Q: Which surface of the target, a bacterial DUF5615 domain-containing protein, does this 94-residue minibinder cover?

Target: MLLDEDSQAKYLVNLLQAAGHDVVTVNLVGLMNRPDSVVLDYARQDQRVLLTRNCDDFHELHQTNPIHSGILAVYQNSDVAKNMSYQLIVKAIANLEAAEYKLNNQFVILNQWNY

Starting binder: LYKAFVKVAESLIDEVKDEDDKKHLKKQLNDLKELVEKDDGSRKSRRYILMMMVSLIPMILHFAKKNVDEKTYEEGAKKLEKLKKIAEKALKNN

In silico complex, binder last:
């Protein structure tokens, strides 16, 4: 997985790694402060699912070129108390895997998989 | 667009045989309904509702394919795919 700049909190990285995910962050690969198109292109080339909190910008990139290994977008509610915790993000990804949901070329609102 | 989506989605979800899958899909549809009820009319809120509908459609179809008869699935999928394309166009234009 590639974690976008807004999703690369060390605690979340640790939780995803403990769950068995191969995690790379934008910071680790030197893409901090780069345009979102560059970040998504890196994910395409390295065949990684991208995790982001920037739903609008990555959805626009997805509509422009839908070919990628999957985009997992986490919506940030104006009511902070309703936002997904890091544990809920990991759970939603586990639910995607358990359902054998194919992520290729998909823009997924991860909030819908928290069950 | 929203009302048509809910009608087709509810009809297809009601036909899902696995009770856990049905319950989960109903929860996601109800969460979308709550978002619409609390919509403040902003561009951000309206875009999020559209993105939720677009993302929910393939999720519904994924679980429905495993759980409903082929005819029911094909009819529902055809309708939902049309609605998905309309919602995607709305996102591009907004």
């Amino acid at each position: 997985m590639l974690l976008d700049e807004d999703s690369q909190a060390k605690y979340l990285v640790n939780l995803l790694q403990a769950a068995g995910h191969d995690v790379v962050t934008v910071n680790l690969v030197g893409l901090m402060n780069r345009p979102d198109s560059v970040v998504l292109d890196y994910a395409r080339q390295d065949q990684r699912v991208l995790l982001t909190r920037n739903c609008d910008d990555f959805h626009e990139l997805h509509q422009t070129n839908p070919i990628h290994s999957g985009i997992l977008a986490v919506y940030q509610n104006s009511d902070v108390a309703k936002n997904m915790s890091y544990q809920l993000i990991v759970k939603a990804i586990a639910n995607l895997e358990a359902a054998e949901y194919k992520l290729n070329n998909q823009f997924v609102i991860l909030n819908q998989w928290n069950y | 667009l929203y009302k048509a989506f809910v009608k087709v989605a509810e009809s297809l979800i009601d036909e899902v045989k696995d009770e856990d899958d049905k319950k989960h899909l109903k929860k996601q549809l109800n969460d979308l309904k709550e978002l619409v009820e609390k919509d403040d009319g902003s561009r951000k809120s309206r875009r999020y509702i559209l993105m939720m509908m677009v993302s929910l459609i393939p999720m519904i179809l994924h679980f429905a394919k495993k759980n409903v008869d082929e005819k029911t699935y094909e009819e529902g999928a055809k309708k939902l795919e049309k609605l998905k394309k309309i919602a995607e166009k709305a996102l591009k234009n907004n």

A: It covers the target's strand around Ile109, the stretch from Gln112 to Tyr115, a helical face from Cys55 to Gln63, and nearby loops. Every structure here, and every gain, loss or tie, is computed rather than measured. Each variant is compared with the working design, which changes only when a variant beats it.

Q: What happens with methionine 51 to tryptophan, in the binder's third helix?

A: The variant is inferior by the score. Met51 rests against the target's Cys55 and His59. Tryptophan also reaches Asp56, Tyr75 and Ile109, but its rigid bulk may fit less comfortably.

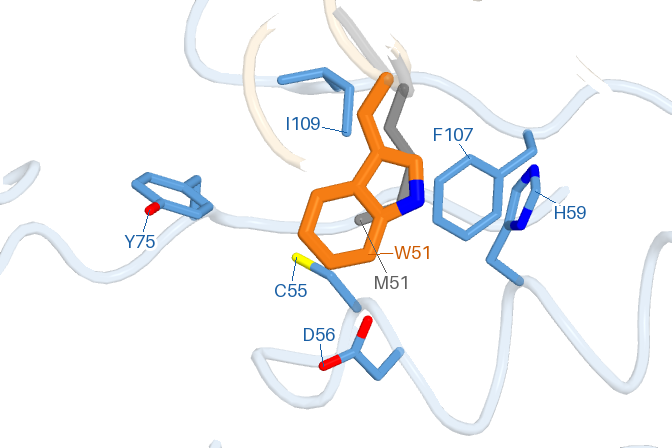
Methionine 51 to tryptophan near Cys55 and His59, with the old side chain gray, the new one orange and target residues blue. Only one of the repeated predictions is pictured each time, with dashes for its possible hydrogen bonds; only those that persist from model to model count as bonds in the text.

Q: And lysine 92 to glutamate, in the fourth helix?

A: The score is essentially unchanged. Lysine lies against the target's Gln63 and glutamate only grazes it, so that contact seems dispensable.

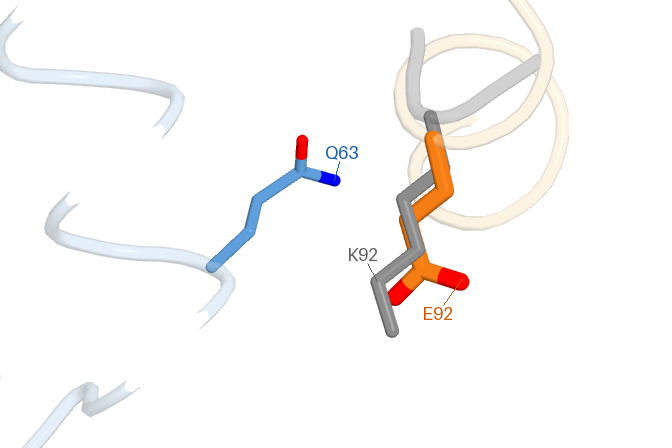
Lysine 92 to glutamate beside the target's Gln63.

Q: What about arginine 47 to tyrosine with serine 55 to isoleucine, both in the third helix?

A: By the score, this pair is inferior. Tyrosine trades a salt bridge with the target's Asp56 for a hydrogen bond to His59. Isoleucine packs against the target's Phe107 and Ile109 but lacks serine's hydroxyl, losing hydrogen bonds to Gln112 and the Ile109 backbone. Either edit could be responsible.

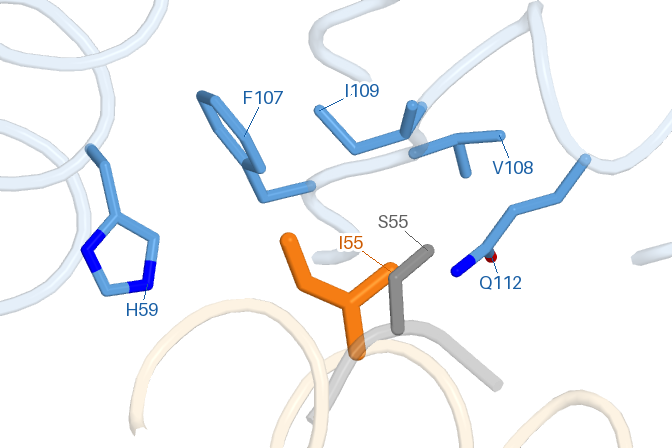
Serine 55 to isoleucine near the target's Phe107, Ile109 and Gln112.

Q: Tyrosine 48 to phenylalanine with methionine 59 to isoleucine, in the same helix?

A: The variant scores about level. Either ring meets the target's Tyr75. Isoleucine keeps contact with the target's Trp113, adds Gln112, and packs against Tyr101 where there was a backbone hydrogen bond, perhaps an even exchange.

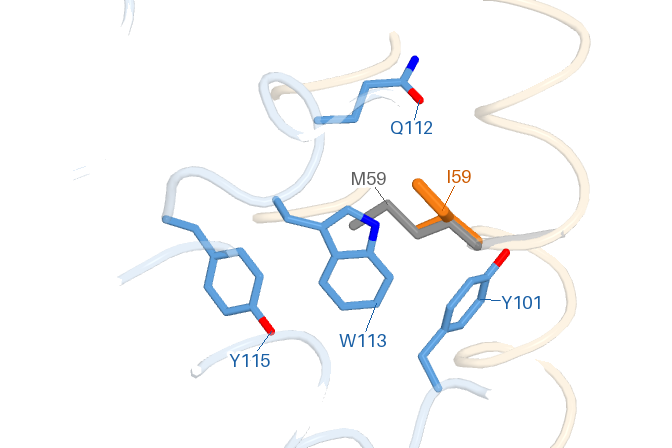
Methionine 59 to isoleucine among the target's Tyr101, Gln112 and Trp113.

Q: How does histidine 24 to tyrosine fare, in the second helix?

A: It comes out inferior by the score. Tyrosine still touches the target's Tyr115 and gains a hydrogen bond to the Gln112 backbone. However, the binder's Gln28 and Met59 each lose a hydrogen bond, suggesting that the larger ring unsettles its surroundings.

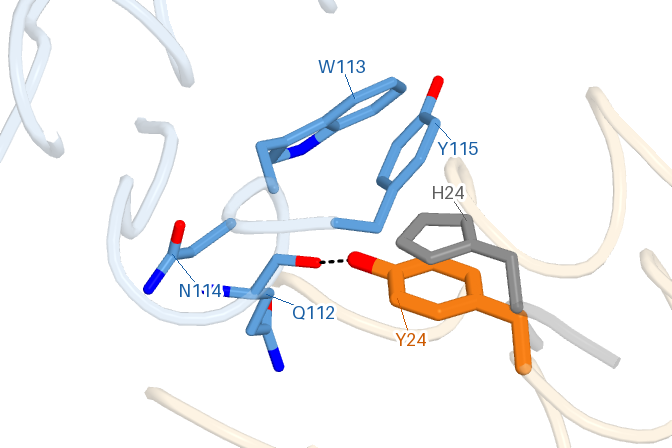
Histidine 24 to tyrosine near the target's Gln112 and Tyr115.

Q: Serine 55 to threonine, with glutamate 88 to valine in the fourth helix?

A: The score hardly moves. Threonine's hydroxyl still bonds to the target's Gln112, and packing against Phe107 appears as the bond to Ile109's backbone goes. At position 88, packing replaces a backbone hydrogen bond with the target's Gln63.

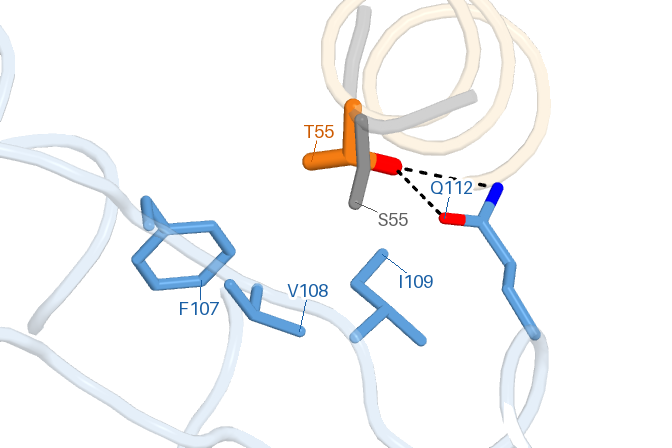
Serine 55 to threonine beside the target's Phe107, Ile109 and Gln112.

Q: Glutamine 28 to serine, in the second helix, with tyrosine 48 to methionine?

A: This variant is superior by the score and becomes the working design. Serine keeps the hydrogen bond to the target's Gln112 backbone with less bulk, while flexible methionine reaches Ile109 as well as Tyr75. The binder's Lys27 and Ser55 gain hydrogen bonds to the backbone of the target's Asn114 and Phe107, respectively. The binder may sit more snugly, though neither edit can take sole credit.

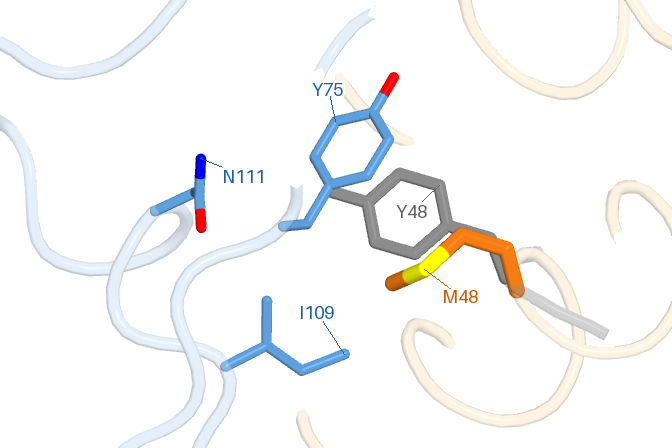
Tyrosine 48 to methionine near the target's Tyr75 and Ile109.

Q: What does serine 28 to glutamate do?

A: It leaves the design inferior by the score. Glutamate touches the target's Gln112 but cannot donate a hydrogen bond to a backbone carbonyl, as serine and glutamine can, which may explain the drop. The binder's Lys27 and Ser55 also lose their new bonds.

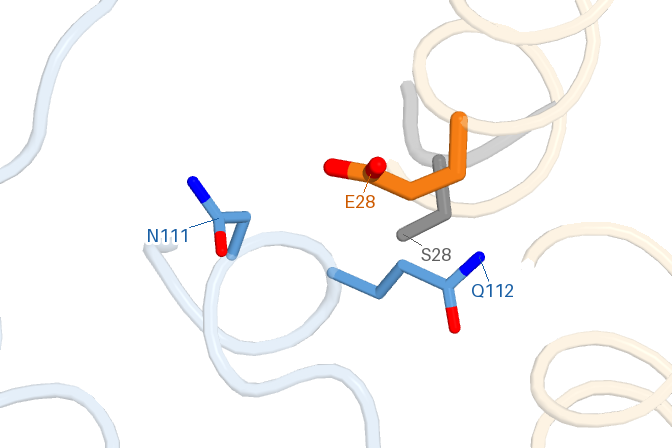
Serine 28 to glutamate beside the target's Asn111 and Gln112.

Q: Methionine 48 to glutamate with serine 55 to threonine?

A: The score marks this as inferior. Glutamate hydrogen-bonds to the target's Tyr75 but leaves Ile109, and threonine keeps the bond to Gln112 without serine's bonds to the strand backbone. Threonine was tolerated earlier, so a charge in hydrophobic surroundings is suspect, although serine now has more to lose.

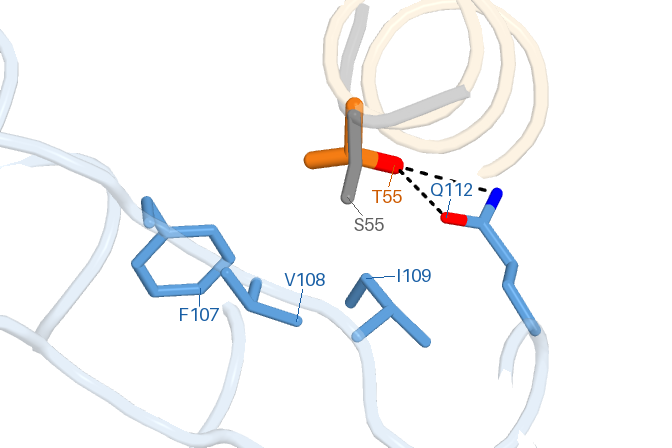
Serine 55 to threonine near the target's Phe107, Ile109 and Gln112.

Q: Histidine 24 to arginine?

A: The two are comparable by the score. Arginine's flexible chain lies against the target's Tyr115, as histidine's ring does.

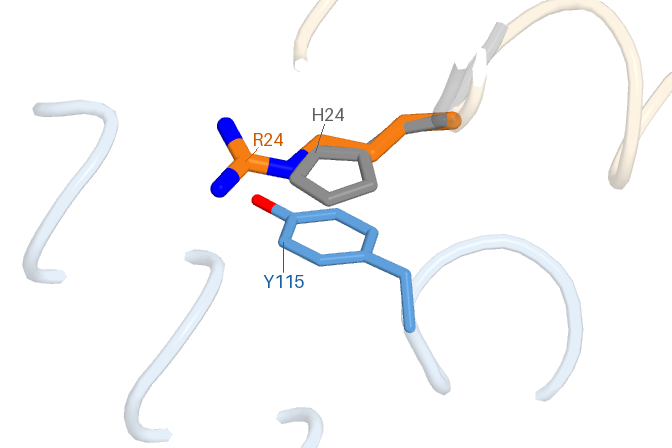
Histidine 24 to arginine beside the target's Tyr115.

Q: Glutamate 88 to aspartate with lysine 92 to glutamate?

A: Together they make no real difference to the score. The backbone hydrogen bond between position 88 and the target's Gln63 survives the shorter side chain, and Glu92 again only brushes that residue.

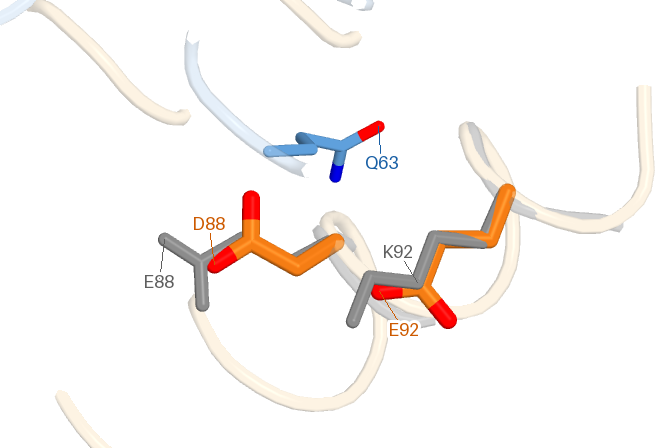
Glutamate 88 to aspartate and lysine 92 to glutamate around the target's Gln63.

Q: Serine 55 to aspartate with glutamate 88 to proline?

A: The result is far inferior by the score. Aspartate keeps a hydrogen bond to the target's Ile109 backbone but loses those to Phe107 and Gln112, and sets a charge against a hydrophobic strand. Proline loses the bond to the target's Gln63 and may distort the helix. Both could contribute.

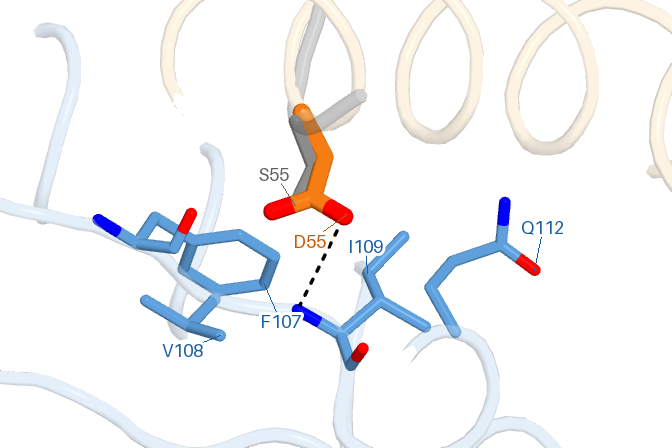
Serine 55 to aspartate against the target's strand from Phe107 to Ile109.

Q: Glutamate 34 to aspartate, in the second helix?

A: The score stays about where it is. Both acids make only marginal contact with the target's Lys82 in this comparison.

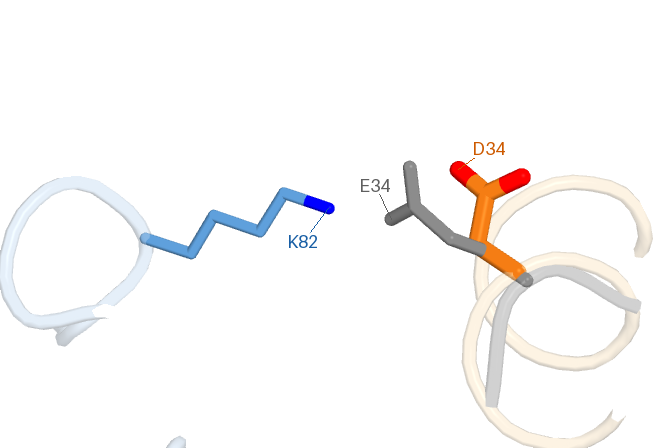
Glutamate 34 to aspartate near the target's Lys82.

Q: Leucine 35 to valine, next door?

A: Valine proves superior by the score and joins the working design. Both side chains meet the target's Tyr75, and the binder's Lys27 gains contact with the target's Tyr115. That contact also appeared in the neutral Asp34 variant, so the contacts leave the gain unexplained.

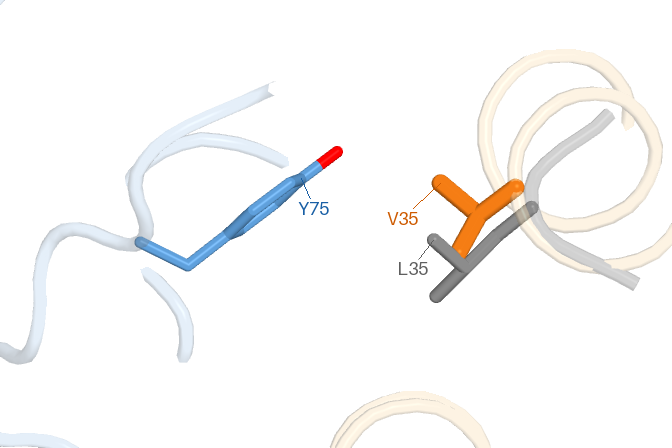
Leucine 35 to valine beside the target's Tyr75.

Q: Histidine 24 to arginine with serine 28 to glutamate?

A: This combination is inferior by the score. Arginine stays against the target's Tyr115, but glutamate loses the bond to Gln112's backbone, and the binder's Lys27 and Val35 lose contacts. The earlier single edits point to glutamate.

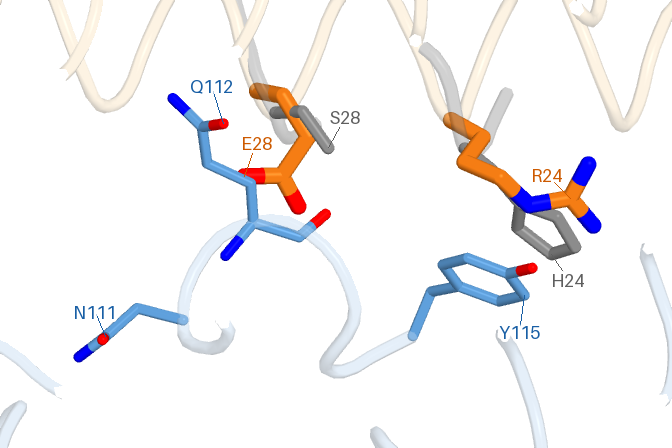
Histidine 24 to arginine and serine 28 to glutamate near the target's Gln112 and Tyr115.

Q: Histidine 24 to phenylalanine with lysine 92 to histidine?

A: By the score, it is greatly inferior. Phenylalanine touches the target's Trp113 as well as Tyr115, while the binder's Lys27 and Met59 lose hold of that tyrosine. His92 scarcely meets the target's Gln63, but that was harmless with glutamate, making the new ring at 24 the likelier cause.

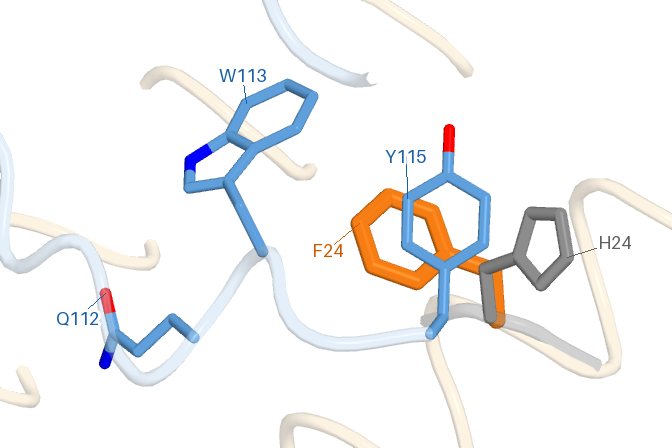
Histidine 24 to phenylalanine near the target's Trp113 and Tyr115.

Q: Histidine 24 to phenylalanine with leucine 91 to phenylalanine, in the fourth helix?

A: This too is far inferior by the score. Leu91 touches the target's His59, and Phe91 adds Glu60 and Gln63. Phe24 spreads across the target's Gln112, Trp113 and Tyr115, and the binder's Lys27 and Met59 again lose that tyrosine. The repetition implicates Phe24 without clearing Phe91.

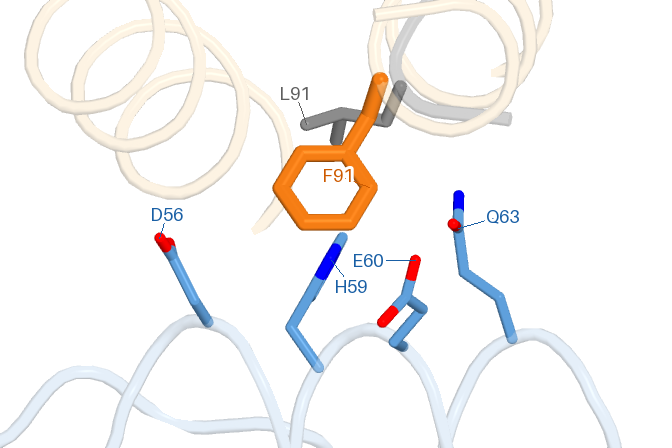
Leucine 91 to phenylalanine near the target's His59, Glu60 and Gln63.

Q: Serine 55 to isoleucine on its own?

A: Alone, it is markedly inferior by the score. Isoleucine packs against the target's Phe107 and Ile109 but forfeits serine's hydrogen bonds to their backbone and to Gln112. The binder's Val35 and Met48 lose packing too. This spot apparently needs a small hydroxyl-bearing side chain.

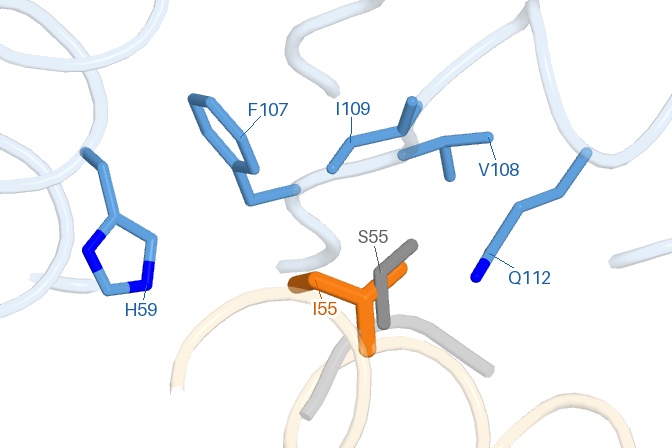
Serine 55 to isoleucine beside the target's Phe107, Ile109 and Gln112.

Q: Arginine 47 to phenylalanine with methionine 51 to glutamine?

A: The variant is inferior by the score, and by a wide margin. Phenylalanine abandons the salt bridge with the target's Asp56 for His59 and Phe107. Glutamine bonds to the target's Phe107 backbone but gives up methionine's packing on Cys55, Asp56 and His59. The binder's Lys27 and Ser28 also lose hydrogen bonds, suggesting a wider shift.

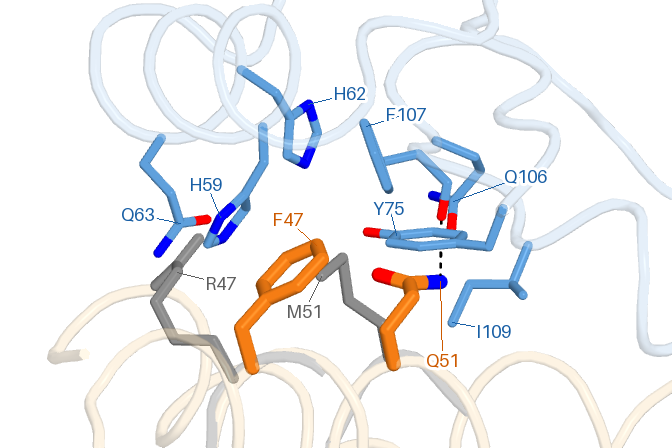
Arginine 47 to phenylalanine and methionine 51 to glutamine near the target's His59 and Phe107, with the old binder laid onto the new pose.

Q: Which design is best overall?

A: The one carrying glutamine 28 to serine, leucine 35 to valine and tyrosine 48 to methionine. It is far superior to the start by the score, and its interface is confidently predicted.

Final binder: LYKAFVKVAESLIDEVKDEDDKKHLKKSLNDLKEVVEKDDGSRKSRRMILMMMVSLIPMILHFAKKNVDEKTYEEGAKKLEKLKKIAEKALKNN

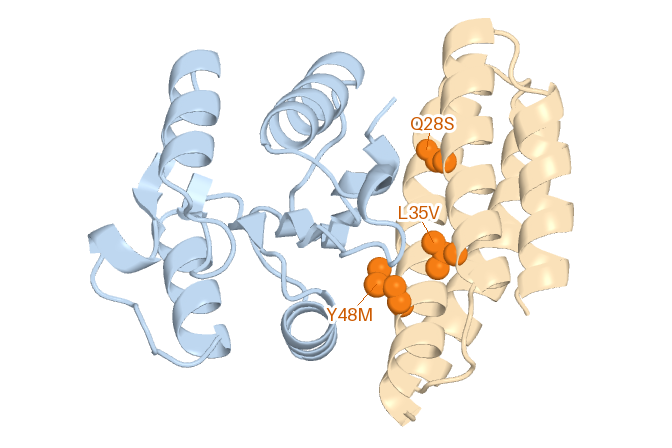
The final complex, with the target pale blue, the binder pale orange and side chains that differ from the start as orange spheres.

Q: What does this target want from a binder?

A: The predictions favor small hydrogen-bond donors facing its backbone: Ser55 against the target's Phe107 and Ile109, and Ser28 against its Gln112. They favor moderate hydrophobic side chains at binder positions 35, 48 and 51, covering the target's Tyr75, Ile109, Cys55 and His59, and keeping Arg47 opposite its Asp56. The binder's Met59, His62 and Phe63 cover the target's Ala99, Tyr101 and Trp113, though the latter two binder positions are untested. Binder positions 34, 88 and 92 accept some variation.

The predictions argue against tyrosine or phenylalanine at binder position 24, glutamate at 28, tryptophan at 51 and isoleucine at 55. From paired edits only, they also disfavor aromatics at 47 and acids at 48 or 55. Extra packing seems a poor trade when it costs the hydrogen bonds around it.